# Nanobody variants against a zinc-ribbon protein

The target is a zinc-ribbon domain-containing protein from a marine sediment metagenome.

Target sequence (possibly one domain of the protein): MKCPECEKAGLKSTIYDPGGYFITAMCVQSFWDEDGKRHVHDGNWRTKSYSCSNGHRWSESWRPKCPTCGKGGERKIINHNAAPL

Starting nanobody, numbered sequentially along the chain: QVQLVESGGGSVQAGGSLRLSCAASGSISSYSMMGWFRQAPGKEREGVAALSSDQRTMYYANSVKGRFTVSLDNAKNTVYLQMNSLKPEDTALYYCAASYEPSYGAAFYDYWKYWGQGTQVTVSA

Predicted starting complex, target first:
């Protein structure tokens, strides 16, 4: 993993893993289909917030993928380099 | 003035449970996030668990996930931390905190504006 801002600027940096994550509180649907295959449709976003040795902050959000049908699996990056209010 | 007052700390043997409470003097709904931090002797303050005021988003440190649960009672302006399966490494001063920051930047302790005085939790082997 690389810091998005450092990569744009051609800088090297160390990335700090926060040791925890955010999760949304949506219902998870879990069932076995007519072929006996297990589905887990978990629409909850997990989000990890990272920092780097150059002081940049960002988050990565993702949804898990259903093991049978592949529903989910989205990823996105959120920038936090603006000063907090 | 908003004040946060923790209670429920104490001593317990490993494997035990405690429930921390944090009473807010103002309306919890005016904040984006409320939660719990802890600081053990000689260590930096770390985020433990947090919950958005609308209860749609929660945070747990990896070290406590599955053992601790954060919850809100909006009618009582109170946030709770249920701590189960306690371990000696959970020994720390536990702080209630509140933040207006709605983003996932609330993982960073300097985004939190309001703090309680702390309540001690001690877990013996």

None of these binders was made or assayed, so all structures and binding outcomes are predictions.

## T57N

T57N scored below the starting design. The binder's Thr57, in CDR2, had rested against target Phe22, whereas the Asn variant could not be placed reliably on the target. Asparagine lacks threonine's branching and methyl group, so it was probably a poorer neighbor for an aromatic ring.

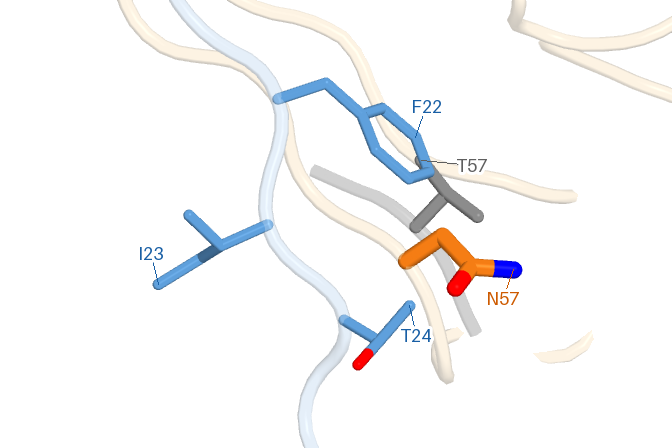
T57N beside target Phe22, Ile23 and Thr24, with the old side chain gray, the new one orange and target residues blue. Each close-up shows one of several predicted models, with close polar atoms joined by dashes; the text counts only contacts that most of the models share.

## D110N

D110N was predicted to impair binding severely. Asp110, in the binder's CDR3, had formed a salt bridge with target Arg57, and without it the binding mode became uncertain. Asparagine is nearly the same shape as aspartate but neutral, which points to the lost charge as the cause.

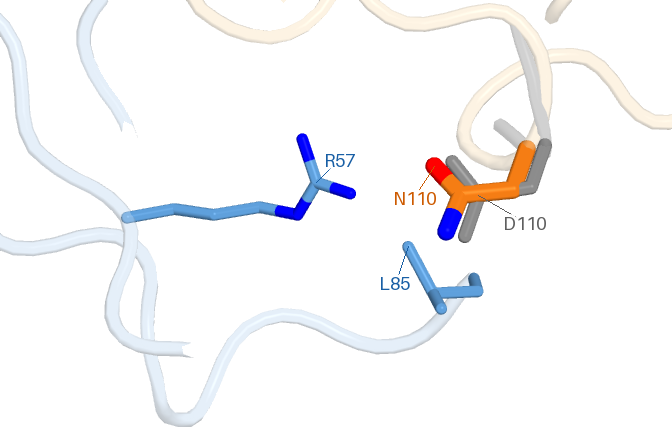
D110N with target Arg57 and Leu85.

## R56K+Y59S+Y111W

R56K+Y59S+Y111W came out far behind in the prediction. In the binder's CDR2, Arg56 had made a backbone hydrogen bond with target Ala25, and Tyr59 had covered target Gly20, Tyr21 and Phe22. Tyr111, in CDR3, had hydrogen-bonded to the backbone of target His80 and touched Pro84.

The variant gave no trustworthy complex. Removing the ring at position 59 is a plausible cause, but the three swaps cannot be separated.

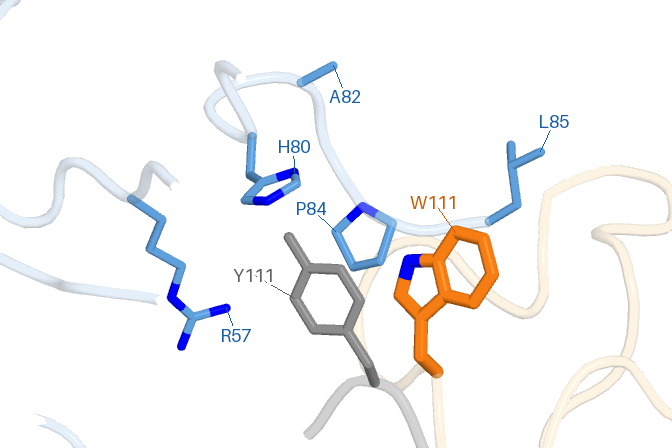
Y111W laid onto the earlier design's pose, near target Arg57, His80 and Pro84.

## Y104F

Y104F was predicted to improve binding and became the working design. Like the tyrosine before it, the binder's Phe104 in CDR3 lay against target Phe22, Thr47 and Ile78, with its backbone hydrogen-bonded to Ser49. Elsewhere, binder Lys113 gained a hydrogen bond to the backbone of target Leu85.

The tyrosine hydroxyl had shown no hydrogen bond to the target, so this largely nonpolar patch may simply suit a ring without one.

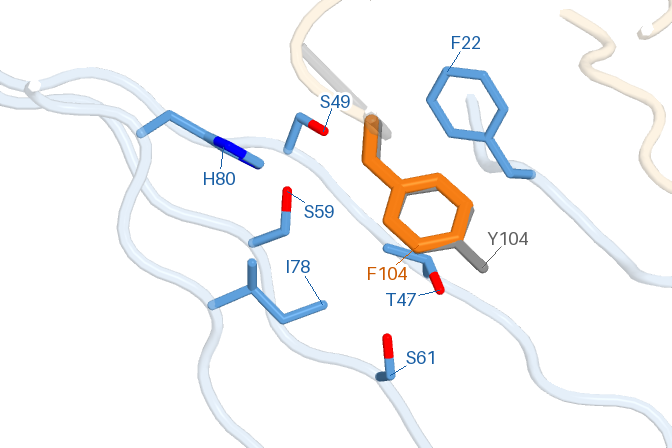
Y104F among target Phe22, Thr47, Ser49 and Ile78.

## D110N with Phe104 in place

On this background, D110N scored far below the working design. The neutral amide again replaced the binder's charged partner for target Arg57, and no reliable arrangement emerged. Phe104 evidently did not make the salt bridge dispensable.

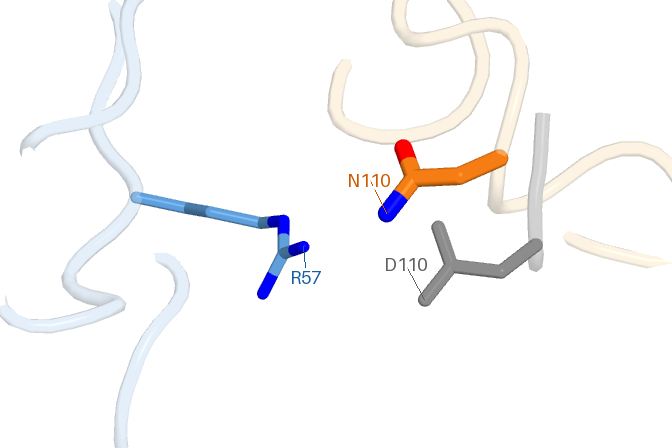
D110N next to target Arg57.

## F104N

With F104N, the prediction fell far behind the working design. The binder's ring had spanned target Phe22, Thr47 and Ile78, and the Asn variant could not be docked with confidence. Asparagine could in principle keep the backbone bond to target Ser49, so the likelier problem was the loss of a broad hydrophobic surface.

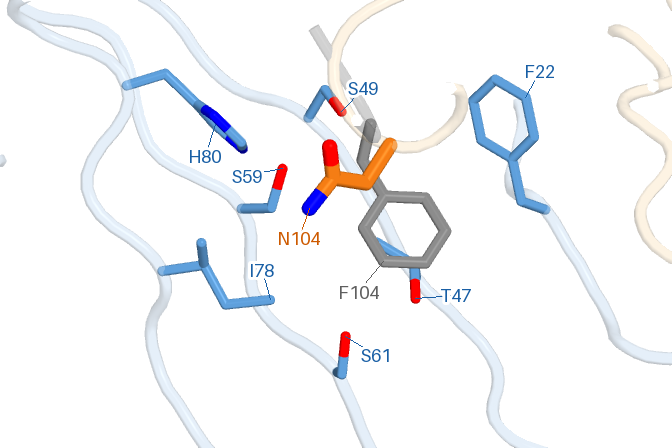
F104N with target Phe22, Thr47, Ser49 and Ile78.

## Y59D

Y59D was predicted to impair binding badly. Binder Tyr59 had lain along target Gly20, Tyr21 and Phe22, but the Asp variant's position on the target was uncertain. Glycine has no side chain and leaves backbone exposed for a flat ring to cover. A short, charged aspartate presumably could not do that job.

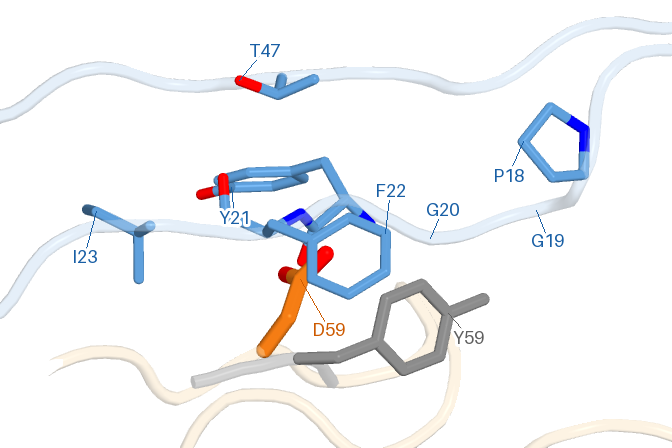
Y59D laid onto the earlier design's pose, beside target Gly20, Tyr21 and Phe22.

## Y59W+D110Y+Y111W

Y59W+D110Y+Y111W scored below the working design. Binder Trp59 still reached target Gly20, Tyr21 and Phe22, but neither Tyr110 nor Trp111 held a lasting contact. That removed the salt bridge, along with Tyr111's interactions with target Arg57, His80 and Pro84.

The nanobody also shifted. Its Tyr60 gained contact with target Tyr21 and Ile23, while its Met33 left target Phe22. Binder Asn62 and Lys65 each lost a hydrogen bond, to target Gly19 and Tyr21 respectively. The losses apparently outweighed the gains, though no single swap can be blamed.

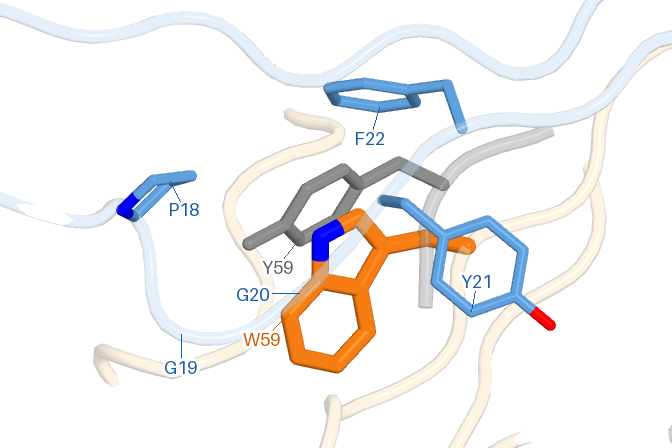
Y59W against target Gly20, Tyr21 and Phe22.

## T57I+G105L+A107S

T57I+G105L+A107S came out ahead in the prediction and became the working design. Binder Ile57 kept the contact with target Phe22. In CDR3, Gly105 had only grazed target His80, whereas Leu105 lay against both His80 and Arg57. Ser107 kept alanine's contact with target Phe22 and added Pro18.

Nearby, binder Ala106 reached target Phe22, and binder Phe108 reached target Pro18 and Ser51. The binder's Tyr111 lost target Pro84, and its Lys113 lost the bond to target Leu85. Fuller packing by CDR3 may explain the net gain, but the credit belongs to the set.

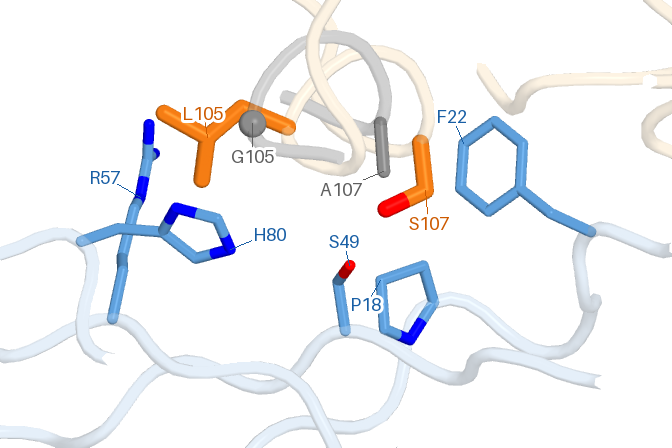
A107S and G105L with target Pro18, Phe22, Arg57 and His80.

## S107A

Restoring alanine with S107A scored above the working design, and the swap was carried forward. Binder Ala107 touched the same target residues as serine, Pro18 and Phe22, and binder Phe104 gained contact with target Ser59. A methyl group probably suits those two nonpolar rings better than a hydroxyl does. The previous variant had thus apparently advanced in spite of its serine.

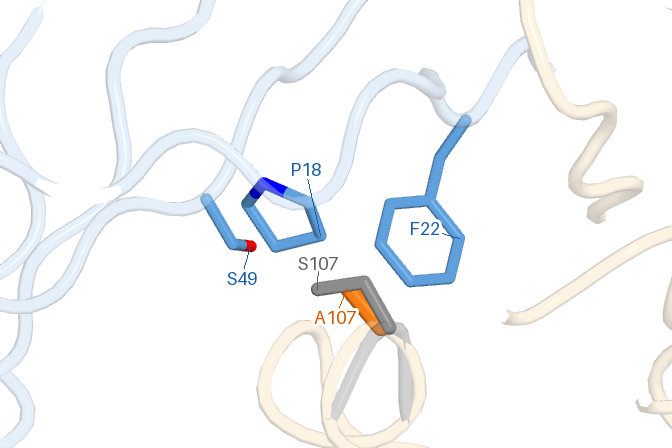
S107A near target Pro18, Phe22 and Ser49.

## R56N+Y59S+F104L

R56N+Y59S+F104L was predicted to impair binding greatly. The swaps changed the binder residue whose backbone paired with target Ala25, and removed two rings: one over target Gly20 to Phe22, the other against target Phe22, Thr47, Ser59 and Ile78. No dependable complex resulted. Losing both rings is a reasonable explanation, but it leaves open whether leucine alone would serve at position 104.

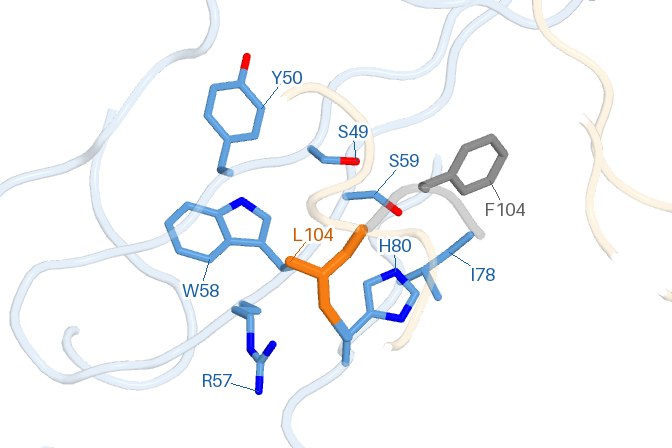
F104L with target Ser49, Ser59, Ile78 and His80.

## S103Y+L105F+D110N

S103Y+L105F+D110N scored well below the working design. In CDR3, Tyr103 settled against target Phe22, which serine had only brushed, and Phe105 added target Ala83 to leucine's contacts. Asn110, however, had no persistent partner.

Binder Phe104 traded target Phe22 for His80, binder Phe108 lost target Arg57, and binder Tyr111 gained a hydrogen bond to that arginine. The added rings did not make up for the missing salt bridge, and may themselves have displaced useful packing.

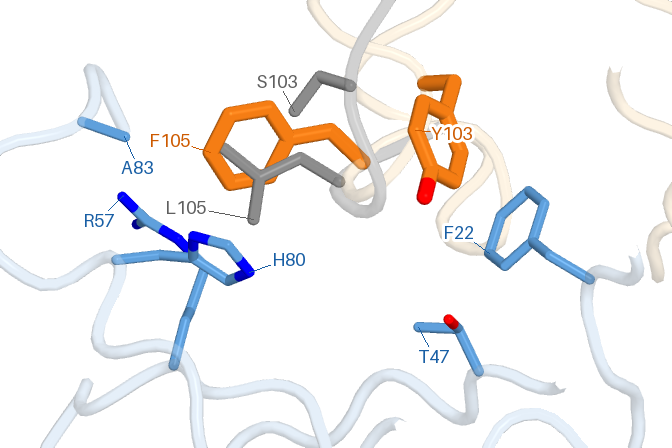
L105F and S103Y with target Phe22, Arg57, His80 and Ala83.

## Y59T

Y59T left the design far behind in the prediction. With threonine replacing the binder's ring over target Gly20, Tyr21 and Phe22, the binding mode was unresolved. Threonine is neutral, so the earlier trouble with aspartate was probably more than a matter of charge. Both residues seem too short to cover this stretch.

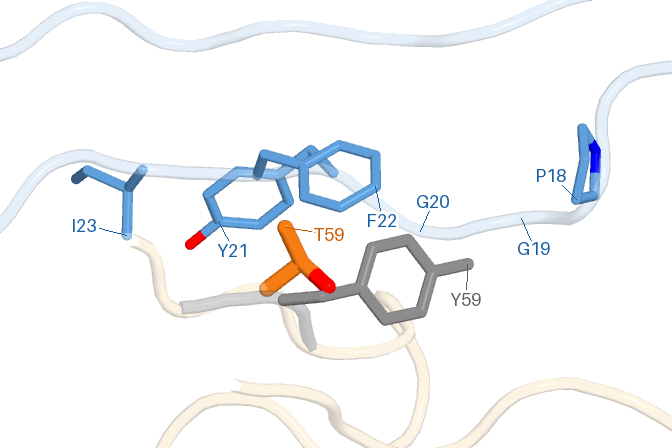
Y59T laid onto the earlier design's pose, near target Gly20, Tyr21 and Phe22.

## Y59W

On its own, Y59W scored far below the working design. Tryptophan touched the same target residues as tyrosine, Gly20 to Phe22, but its neighbors suffered. Binder Met58 lost its packing against target Ile23, and binder Asn62 lost its hydrogen bonds to the backbone of target Gly19. The bulkier ring may have kept this stretch of the binder from seating closely, which suggests that size matters here as well as aromatic character.

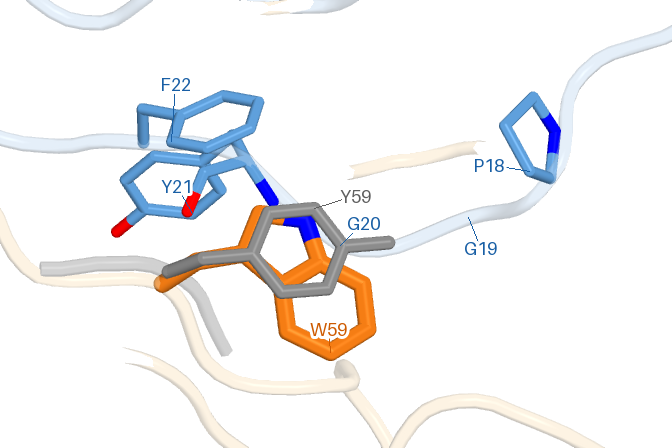
Y59W alongside target Gly19, Gly20, Tyr21 and Phe22.

## I57S+Y100D+D110E

I57S+Y100D+D110E was predicted to impair binding sharply. Binder Ser57 only skimmed target Phe22, Ile23 and Thr24, where isoleucine had rested firmly against Phe22. Position 100, in CDR3, had no consistent target contact before or after. Glu110 kept the salt bridge to target Arg57, and binder Tyr111 gained a hydrogen bond to the same residue.

Keeping the charge pair was therefore not enough. Thinner packing at position 57 may have contributed, but so might glutamate's extra length or an effect of Asp100 on the loop's shape.

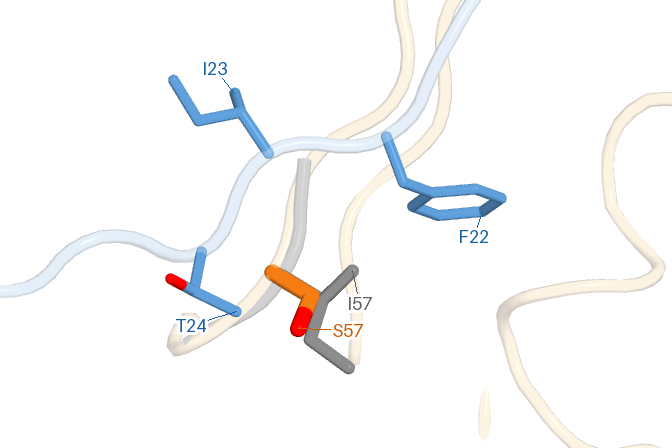
I57S with target Phe22, Ile23 and Thr24.

## A106G

A106G came out about level in the prediction, and the working design kept its alanine. The binder's Ala106 had leaned on target Phe22, while glycine made only marginal contact. That methyl group seems to contribute little, perhaps because several other binder residues surround the same ring.

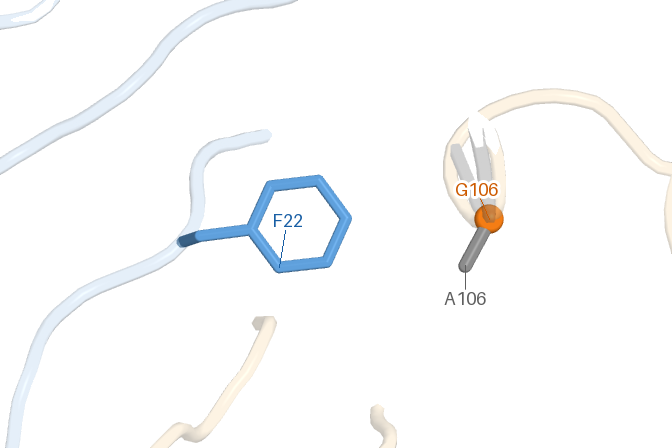
A106G beside target Phe22.

## Q55L+I57R+Y59W

The CDR2 combination Q55L+I57R+Y59W scored far below the working design. Binder Leu55, like glutamine, hardly reached target Ala25. The arginine at binder position 57 gave up target Phe22 and only grazed Ile23.

Trp59 retained tyrosine's contacts, but the binder again lost Met58's packing against target Ile23 and Asn62's bonds to target Gly19. Those losses matched Y59W alone, so the tryptophan could account for much of the decline.

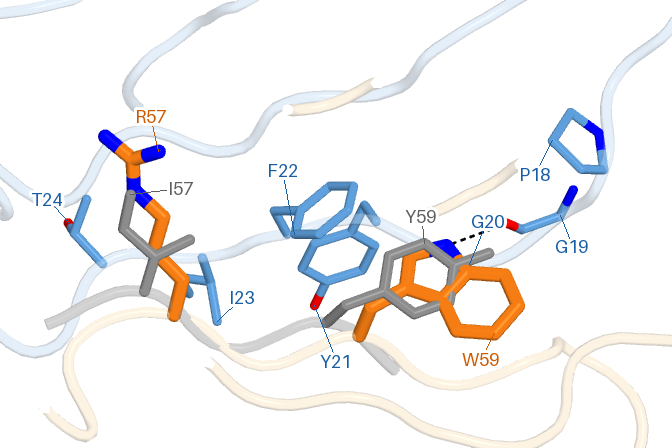
Y59W and I57R along target Gly20, Tyr21, Phe22 and Ile23.

## F108Y

A large impairment of binding was predicted for F108Y. Binder Phe108, in CDR3, had nestled against target Pro18, Ser49, Tyr50, Ser51 and Arg57. Tyrosine lost Pro18 and Ser51, reached His80, and hydrogen-bonded to the backbone of target Tyr50 and Trp58. Meanwhile, binder Phe104 lost target Ser59 and binder Leu105 lost target Arg57.

Accommodating the hydroxyl apparently moved the ring and disturbed its neighbors, at a cost the new hydrogen bonds did not repay.

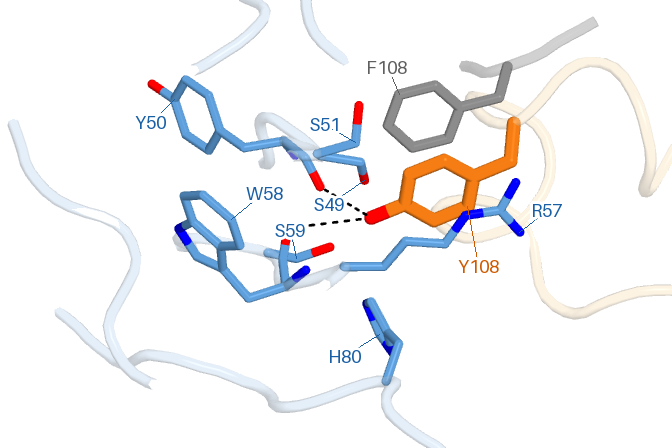
F108Y among target Ser49, Tyr50, Arg57, Trp58 and His80.

## D110G

D110G finished far behind the working design in the prediction. Glycine removed the binder side chain that had paired with target Arg57, and no credible placement was found. It may also have loosened CDR3, although the similar result with asparagine suggests that losing the charge was enough.

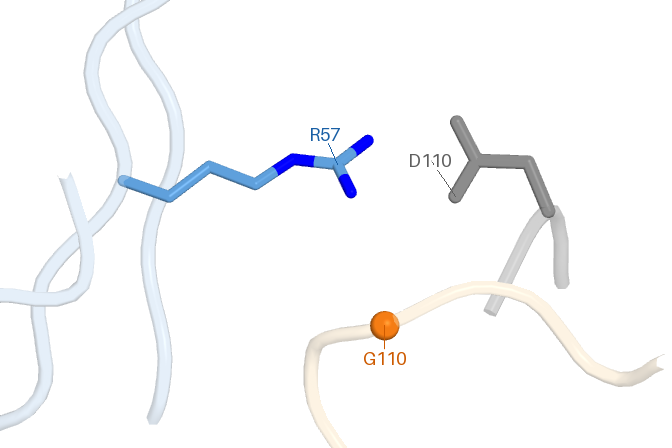
D110G laid onto the earlier design's pose, next to target Arg57.

## The resulting design

The best design overall carried T57I+Y104F+G105L. It scored far above the starting nanobody, with moderate confidence in its predicted interface.

Final sequence: QVQLVESGGGSVQAGGSLRLSCAASGSISSYSMMGWFRQAPGKEREGVAALSSDQRIMYYANSVKGRFTVSLDNAKNTVYLQMNSLKPEDTALYYCAASYEPSFLAAFYDYWKYWGQGTQVTVSA

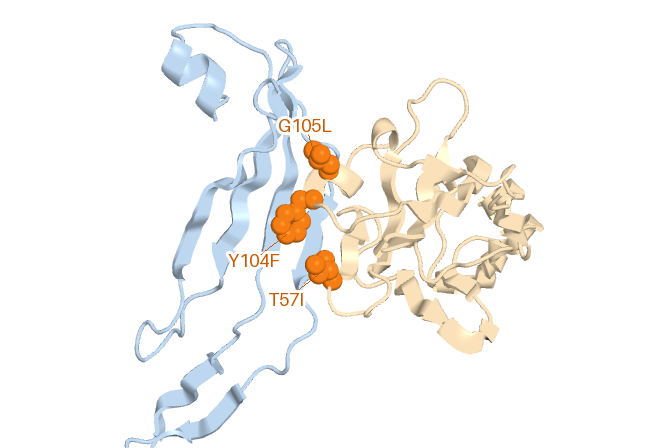
The final complex, with the target pale blue, the binder pale orange and side chains that differ from the start as orange spheres.

## What this target wants from a binder

The predictions favor a binder that pairs its backbone with the target's Gly19 to Ala25 stretch and surrounds Phe22 with nonpolar groups. Binder Arg56, Met58, Tyr60 and Asn62 supplied the backbone bonds, and Lys65 hydrogen-bonded to target Tyr21. Along this stretch, tyrosine was preferred at binder position 59, where aspartate, threonine and tryptophan all fared much worse. Position 57 appeared to suit a branched side chain such as isoleucine or threonine.

In CDR3, the predictions favor phenylalanine at 104, against target Phe22, Thr47 and Ile78, and at 108, against target Ser49 to Ser51. They also favor alanine at 107 and aspartate at 110, opposite target Arg57. Leucine at 105 added packing against target Arg57 and His80, though it was never assessed apart from Ile57. Position 106 tolerated either alanine or glycine.

The changes to avoid, as modelled, are neutralizing binder position 110, shrinking or enlarging Tyr59, putting a small polar residue at 104, and adding a hydroxyl at 104, 107 or 108.